Researcher: The target is a DUF1161 domain-containing protein from Pseudomonadota: MKKVLFAAGLMALAGSTFAAAKDCETLKSEIDAKIQAKGASSYTLEIVDKGSVTDRQVVGTCDGGTKEIVYQRN

The starting antibody Fv, numbered sequentially along each chain, is: VH: QVQLVQSGAEVKKPGASVKVSCKASGYTFTSYAINWVRQAPGQGLEWMGLIIPNNGKTNYAQKLQGRVTMTTDTSTSTAYMELRSLRSDDTAVYYCAREGSDNTFDYWGQGTLVTVSS VL: DIQMTQSPSSLSASVGDRVTITCKASQNLIIGPGWYQQKPGKAPKRLIYSADNLASGVPSRFSGSGSGTEFTLTISNLQPEDFATYYCQQGQSNSSTFGQGTKLEIK

Predicted complex (target, then binder):
Amino acid sequence: MKKVLFAAGLMALAGSTFAAAKDCETLKSEIDAKIQAKGASSYTLEIVDKGSVTDRQVVGTCDGGTKEIVYQRN
Amino acid sequence: QVQLVQSGAEVKKPGASVKVSCKASGYTFTSYAINWVRQAPGQGLEWMGLIIPNNGKTNYAQKLQGRVTMTTDTSTSTAYMELRSLRSDDTAVYYCAREGSDNTFDYWGQGTLVTVSS
Amino acid sequence: DIQMTQSPSSLSASVGDRVTITCKASQNLIIGPGWYQQKPGKAPKRLIYSADNLASGVPSRFSGSGSGTEFTLTISNLQPEDFATYYCQQGQSNSSTFGQGTKLEIK
């Protein structure tokens, strides 16, 4: 549970001019932590092709912009 | 350092087409989606659509479907937006912008003014 | 699609003031919006992402907050360079949408 300090500090470090795009499993873990810190419970995060899902919210984009993470309340 | 540099201003007549370029540097072009956003004089920002340079897939704003084509040339790290059948209400500054993993736009081109007048 | 409604449309304030700009989403946003500053003749500049994360190089007098359908951008200790137009933006649907903008003017 390092969301606040991780986001502030690591975003500065991860914001280097040559940082690679984030892979989907890493991004999914970060998003899961952020949603839990907002007090949400009982949800599913799924990695799908970008633009392929129209009935759920997009919470991240990953793997070279080709994938996205979608959220569904259980 | 990340830069998006767009082509110069254009003046067009109604019914013509315009193609705006956006050359990226300072990052791996195929790792981020490019979005296009326009702004009519004195108005707010309007999303037009996006292209994924990695695979060429696009997603267009519904109101522009059929009139817009977005493409990339990965060998030159350049994105393109073409708008056809121009009308006077297409007069705007057109921006390209890089989409981060958070689905916000972290870097923007300088903008390209397209004026459509009879 | 998800509509974003900003308020106020404009406001006047003095250097040193604290101002708040509100953005309301037409449906619940699980992560939340980006916020952008735009000066005349310039491209927008991102200030905030994911509702409350400060973008790199943005002064700490800018902050974002909110959840659900209501989100705010707060500018503390307003500086002369902060007089600009501000936009919120959602990227949590298939299309992105912006609020209509809030023009912040010097009093």

Modeller: All structures and binding changes here come from computer prediction, not from lab measurement.

Researcher: What is the verdict on heavy-chain Y32W?

Modeller: Strongly detrimental, by prediction. Tyr32, in heavy-chain CDR1, only grazes the target's Ala19, Ala20, Ala21 and Gly64. With tryptophan, the complex has no reliable arrangement. The larger ring may not fit beside these loops, though such light contacts do little to explain the loss.

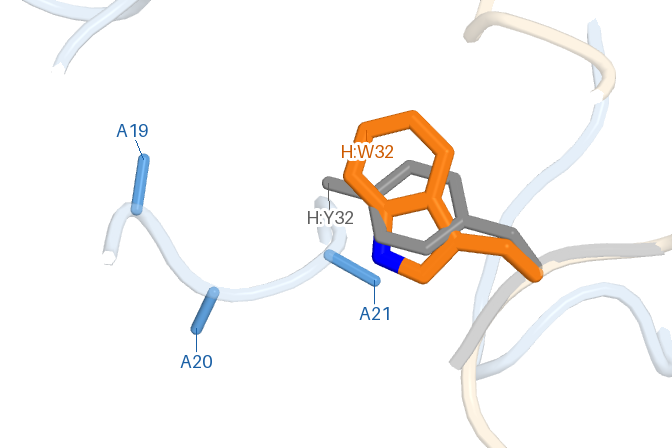
Heavy-chain Y32W overlaid on the earlier pose near target Ala19, Ala20 and Ala21, with the old side chain gray, the new one orange and target residues blue. Dashes in these pictures mark polar contacts in a single prediction; the text goes by what most predictions agree on, which may be fewer bonds.

Researcher: Does heavy-chain N103Y with light-chain I30V make the antibody stickier?

Modeller: No, it is predicted to be far less sticky, with no dependable pose. In the starting design, heavy-chain Asn103 in CDR3 hydrogen-bonds to the target's Thr61 and the backbone of Gly60. Light-chain Ile30 in CDR1 rests against target Ile35 and Tyr71. Tyrosine may be too bulky so close to the strand and valine too short for the hydrophobic patch, but their effects cannot be separated.

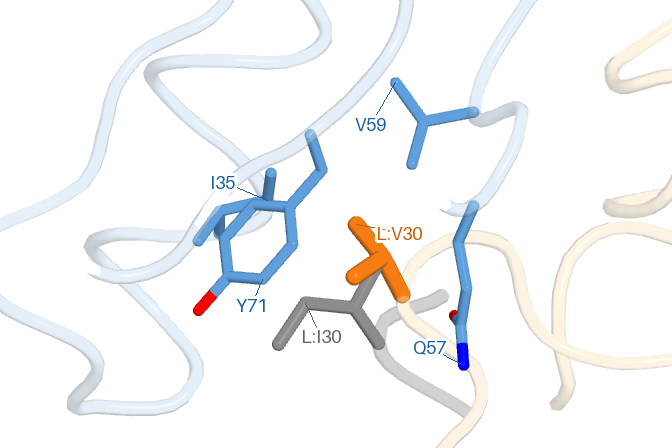
Light-chain I30V overlaid on the earlier pose, with target Ile35, Gln57, Val59 and Tyr71.

Researcher: What does heavy-chain Y32V with light-chain S93W do to binding?

Modeller: Predicted binding becomes much weaker, and the antibody finds no clear placement. Light-chain Ser93 in CDR3 only brushes target Val58, so tryptophan could crowd that strand. Heavy-chain Tyr32 has now been swapped for both a larger and a smaller residue in poor mutants. It might help shape its loop, although the second mutation clouds that inference.

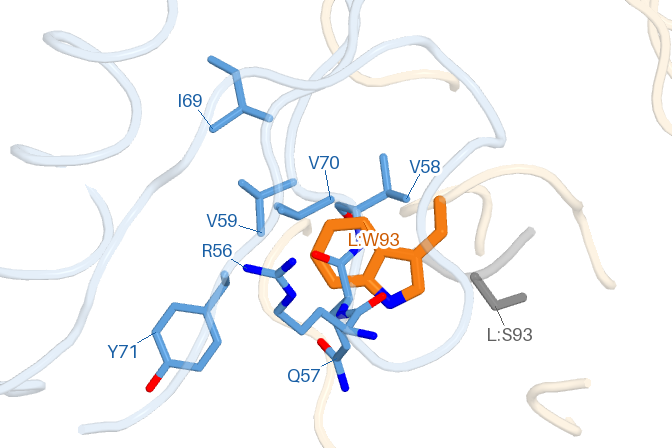
Light-chain S93W overlaid on the earlier pose, with target residues including Gln57, Val58 and Tyr71.

Researcher: Could heavy-chain E99L with light-chain N53K/G91P weaken the interaction?

Modeller: Yes, it likely weakens it greatly, and the modelled pose becomes uncertain. Heavy-chain Glu99 in CDR3 forms a salt bridge with target Lys50 and a hydrogen bond with Thr61, and leucine's side chain can do neither. Light-chain Asn53 in CDR2 hydrogen-bonds to target Lys34, which a lysine could repel. Proline also restricts the backbone at light-chain Gly91, next to target Val58. Any of these could be responsible.

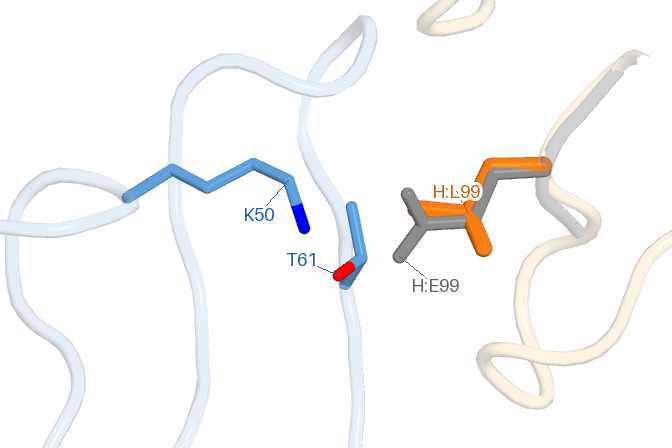
Heavy-chain E99L overlaid on the earlier pose, with target Lys50 and Thr61.

Researcher: How do you judge heavy-chain L50F with light-chain L29I/I30L?

Modeller: Very detrimental in the prediction. Heavy-chain Phe50 in CDR2 leans on target Lys50, as the leucine does. Light-chain residue 29 loses its faint touch on target Gln57. Light-chain Leu30 keeps target Ile35 and Tyr71 and adds Val59, but its backbone hydrogen bond to Gln57 is gone. Moving the side-chain branch points may shift the loop, so even conservative swaps could be costly here.

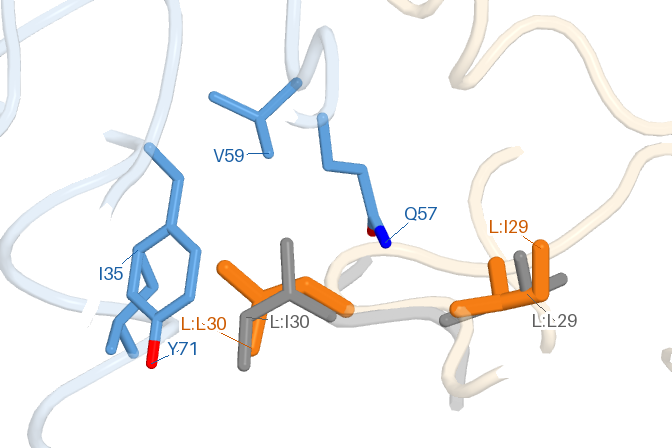
Light-chain L29I/I30L with target Ile35, Gln57, Val59 and Tyr71.

Researcher: Is the antibody stickier with light-chain A51V?

Modeller: No, it is expected to be much less sticky, and no trustworthy pose emerges. Ala51 in light-chain CDR2 has no consistent contact with the target, so contacts don't explain this. A branched side chain may distort the loop carrying light-chain Asp52 and Asn53, which both engage target Lys34.

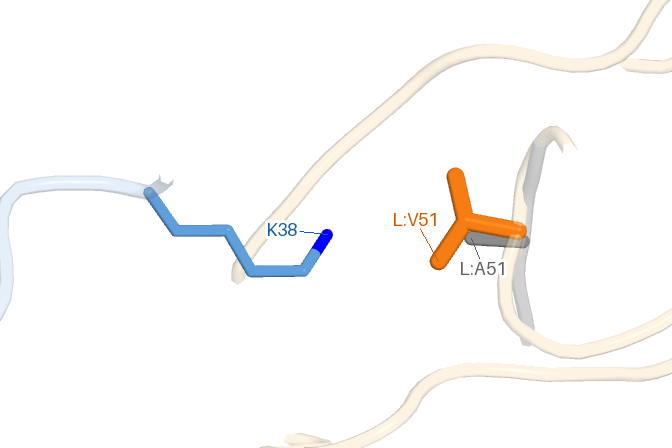
Light-chain A51V overlaid on the earlier pose, with target Lys38.

Researcher: What consequence does heavy-chain N55H with light-chain N53W have?

Modeller: Computed binding becomes far weaker, with the docking left unresolved. Heavy-chain Asn55 in CDR2 just skims target Thr66. At light-chain position 53, tryptophan removes the amide that hydrogen-bonds to target Lys34 and adds considerable bulk. That is a plausible cause, but the histidine may contribute.

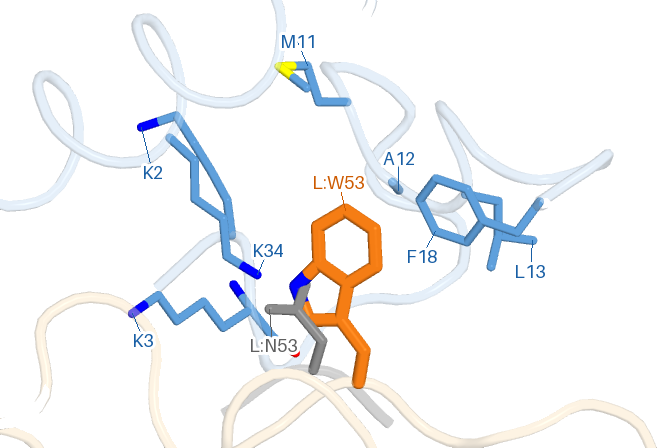
Light-chain N53W with target residues including Met11, Phe18 and Lys34.

Researcher: Might heavy-chain S101N with light-chain I31L/S93I weaken the interaction?

Modeller: Unlikely; it is predicted to strengthen it, and this mutant replaces the starting design as the best design so far. In heavy-chain CDR3, Asn101 keeps the serine's contact with target Leu27 and its backbone pairing with Thr61. It also reaches Lys22 and adds a hydrogen bond to the Thr61 backbone.

Light-chain residue 31 stays on target Val59 but trades Lys34 for Lys38, further along the helix, and light-chain Asp52 gains a salt bridge with that same Lys38. Light-chain Ile93 now lies against target Gln57. Slightly longer or reshaped side chains seem to fit better, though none can take sole credit.

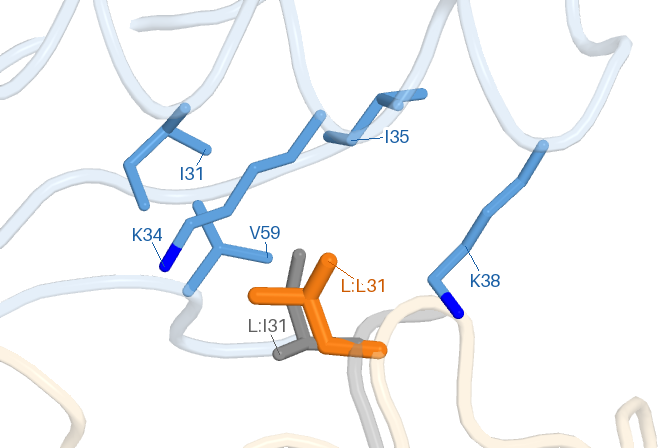
Light-chain I31L with target Ile31, Lys34, Ile35, Lys38 and Val59.

Researcher: On that background, what is the verdict on heavy-chain I52F with light-chain I30M/L31I?

Modeller: Predicted to be highly detrimental, and the antibody sits differently. Heavy-chain Ile52 in CDR2 covers target Lys50, Gly65 and Thr66, while phenylalanine misses Gly65. Light-chain Met30 contacts target Gln57, Val59 and Tyr71 but lets go of Ile35, and the restored light-chain Ile31 loses Lys38. The light chain appears to slip off the helix, which could be a cause or a result of the altered pose.

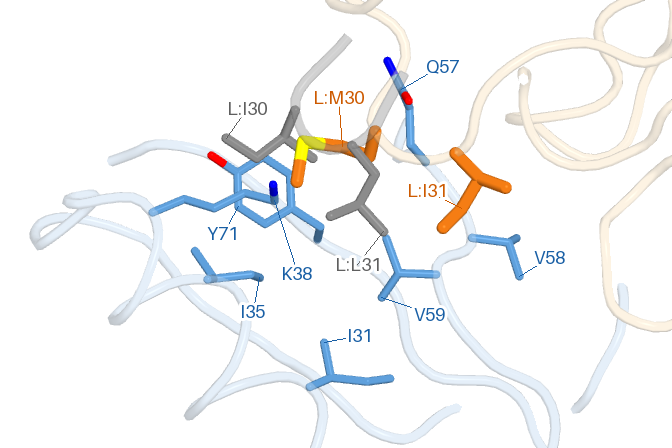
Light-chain I30M/L31I with target residues including Ile35, Lys38, Val59 and Tyr71.

Researcher: Does heavy-chain N101S with light-chain Q92V/I93S make it stickier?

Modeller: No, it is modelled as less sticky. The reversions give up heavy-chain Asn101's contact with target Lys22 and its added bond to Thr61, along with light-chain Ile93's packing on Gln57. Light-chain Val92 keeps the backbone pairing with target Val58, but lacks the glutamine's side-chain hydrogen bonds to Gln57 and the Val58 backbone. A new bond from light-chain Asn94 to the target's Val53 backbone apparently does not compensate.

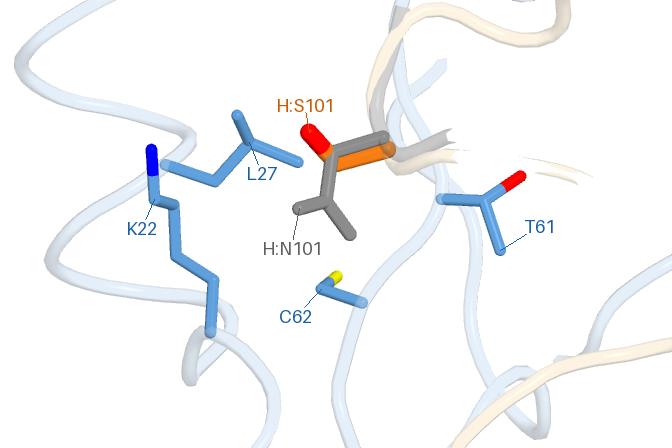
Heavy-chain N101S with target Lys22, Leu27, Thr61 and Cys62.

Researcher: How does heavy-chain I52E with light-chain D52E affect binding?

Modeller: Binding is predicted to fall sharply, and no convincing pose remains. Glutamate might seem a good partner for target Lys50, but heavy-chain Ile52 offers a nonpolar surface to that residue, Gly65 and Thr66, and burying a charge there could be costly. Light-chain Glu52 keeps the aspartate's charge, yet its extra length may misalign the salt bridge with target Lys38. Either could be the problem.

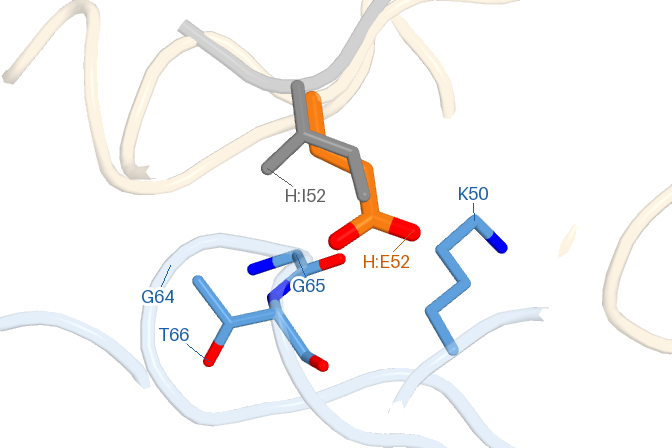
Heavy-chain I52E overlaid on the earlier pose, with target Lys50, Gly64, Gly65 and Thr66.

Researcher: Could heavy-chain S31N weaken the interaction?

Modeller: Unlikely; the prediction is that it strengthens it, making this the best design so far. Ser31 in heavy-chain CDR1 sits against target Ala21. Asparagine keeps that contact and adds a hydrogen bond to the backbone of Ala19. Alanine side chains offer no polar partner, so a slightly longer amide that reaches the backbone probably suits this loop. The gain belongs to this mutation alone.

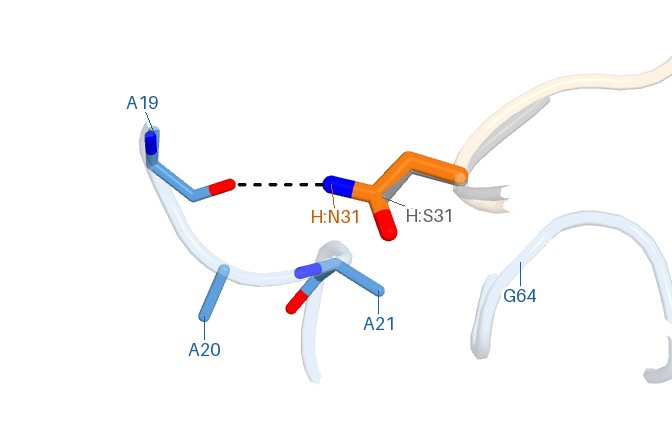
Heavy-chain S31N with target Ala19, Ala20, Ala21 and Gly64.

Researcher: And the verdict on heavy-chain N55F?

Modeller: Detrimental, as computed. Asn55 has only a glancing contact with target Thr66, and phenylalanine finds no lasting partner. Elsewhere, light-chain Gln92 loses its side-chain hydrogen bond to the target's Val58 backbone. The ring seems to gain no packing at this edge while perhaps nudging the rest of the interface.

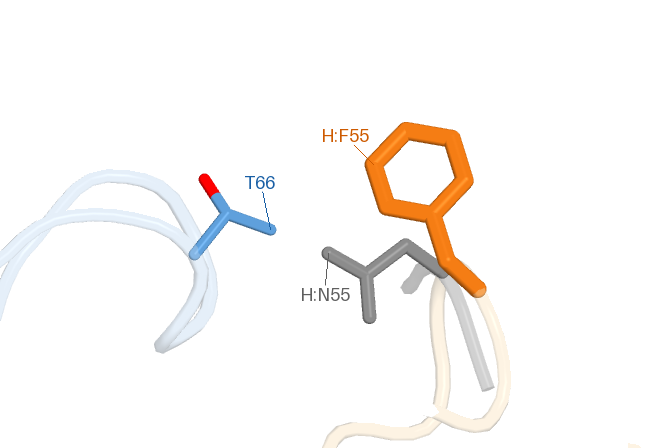
Heavy-chain N55F with target Thr66.

Researcher: Would heavy-chain T28H/A33P make the antibody stickier?

Modeller: Yes, it is predicted to be stickier, and it becomes the best design so far. Both positions are in CDR1. Thr28 hardly reaches target Phe18 and Ala19, whereas histidine lies against Phe18 and hydrogen-bonds to its backbone. Ala33 has no regular contact, whereas proline nestles against target Lys50, Thr61 and Gly65. The polar ring seems to suit Phe18, and proline may fill a gap and stiffen the loop, but their shares of the gain are unknown.

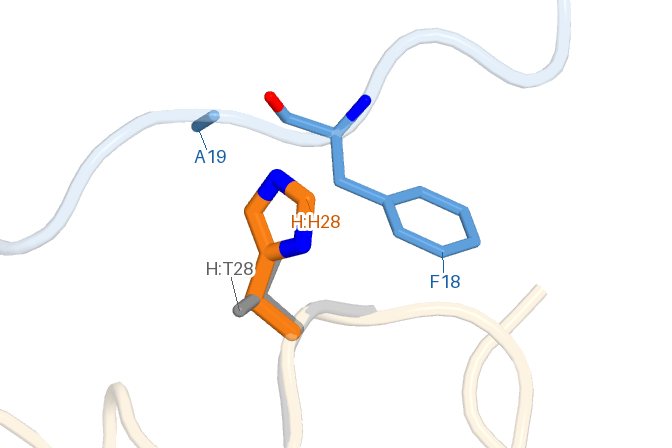
Heavy-chain T28H with target Phe18 and Ala19.

Researcher: What happens to binding with heavy-chain N31R and light-chain D52P/N53Q?

Modeller: It is expected to become much weaker, so these mutations are not kept. Heavy-chain Arg31 touches target Ala20 but gives up the Ala19 hydrogen bond and the Ala21 contact. Light-chain Pro52 cannot form the salt bridge with target Lys38, and light-chain Gln53 loses what has become a marginal contact with Lys34. Heavy-chain His28 also leaves target Phe18, and light-chain Gln92 loses its bond to Gln57, suggesting that the disturbance spreads across both chains.

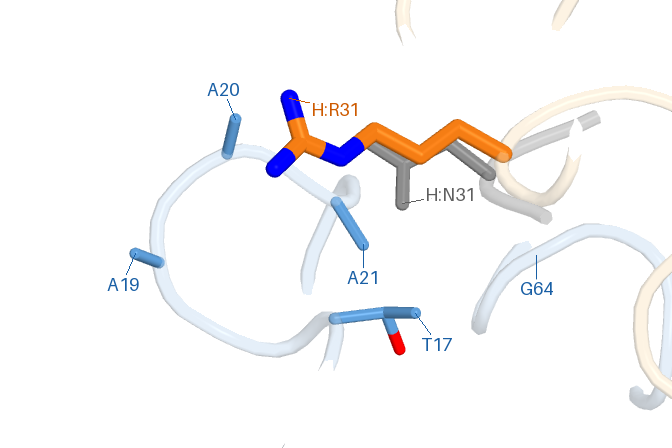
Heavy-chain N31R with target Thr17, Ala19, Ala20, Ala21 and Gly64.

Researcher: Which design is best overall?

Modeller: The one carrying heavy-chain T28H/S31N/A33P/S101N and light-chain I31L/S93I. Its predicted binding is far better than that of the starting design, and its interface is modelled with confidence.

Its sequence is: VH: QVQLVQSGAEVKKPGASVKVSCKASGYHFTNYPINWVRQAPGQGLEWMGLIIPNNGKTNYAQKLQGRVTMTTDTSTSTAYMELRSLRSDDTAVYYCAREGNDNTFDYWGQGTLVTVSS VL: DIQMTQSPSSLSASVGDRVTITCKASQNLILGPGWYQQKPGKAPKRLIYSADNLASGVPSRFSGSGSGTEFTLTISNLQPEDFATYYCQQGQINSSTFGQGTKLEIK

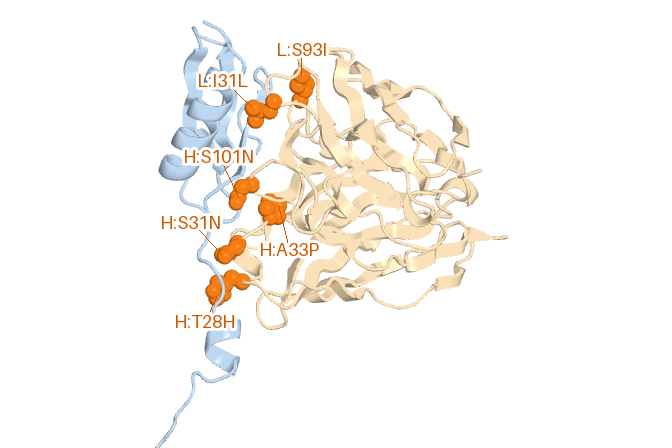
The final complex, with the target pale blue, the antibody pale orange and side chains that differ from the start as orange spheres.

Researcher: So what does this target want from a binder?

Modeller: The predictions favor hydrogen bonding along the target strand from Gln57 to Thr61, using the backbones of light-chain Asn28 and Ile30 and the amides of light-chain Gln92 and heavy-chain Asn101 and Asn103. They favor acids opposite the target's lysines, with heavy-chain Glu99 at Lys50 and light-chain Asp52 at Lys38.

Around these belong closely fitting nonpolar side chains. Light-chain Ile30 and Leu31 cover target Ile35, Lys38, Val59 and Tyr71, with light-chain Ile93 on Gln57. Heavy-chain Pro33, Leu50 and Ile52 gather around target Lys50 and the nearby Gly65 loop. The target loop from Phe18 to Ala21 suits moderately sized polar residues that reach its backbone, such as heavy-chain His28 and Asn31.

The predictions argue against tryptophan at heavy-chain 32, phenylalanine at heavy-chain 55 and valine at light-chain 51, even though these positions make little or no contact. Less certainly, because the mutations come in groups, they argue against removing either acid, replacing light-chain Ile30 or heavy-chain Ile52, or adding large aromatics elsewhere at the interface.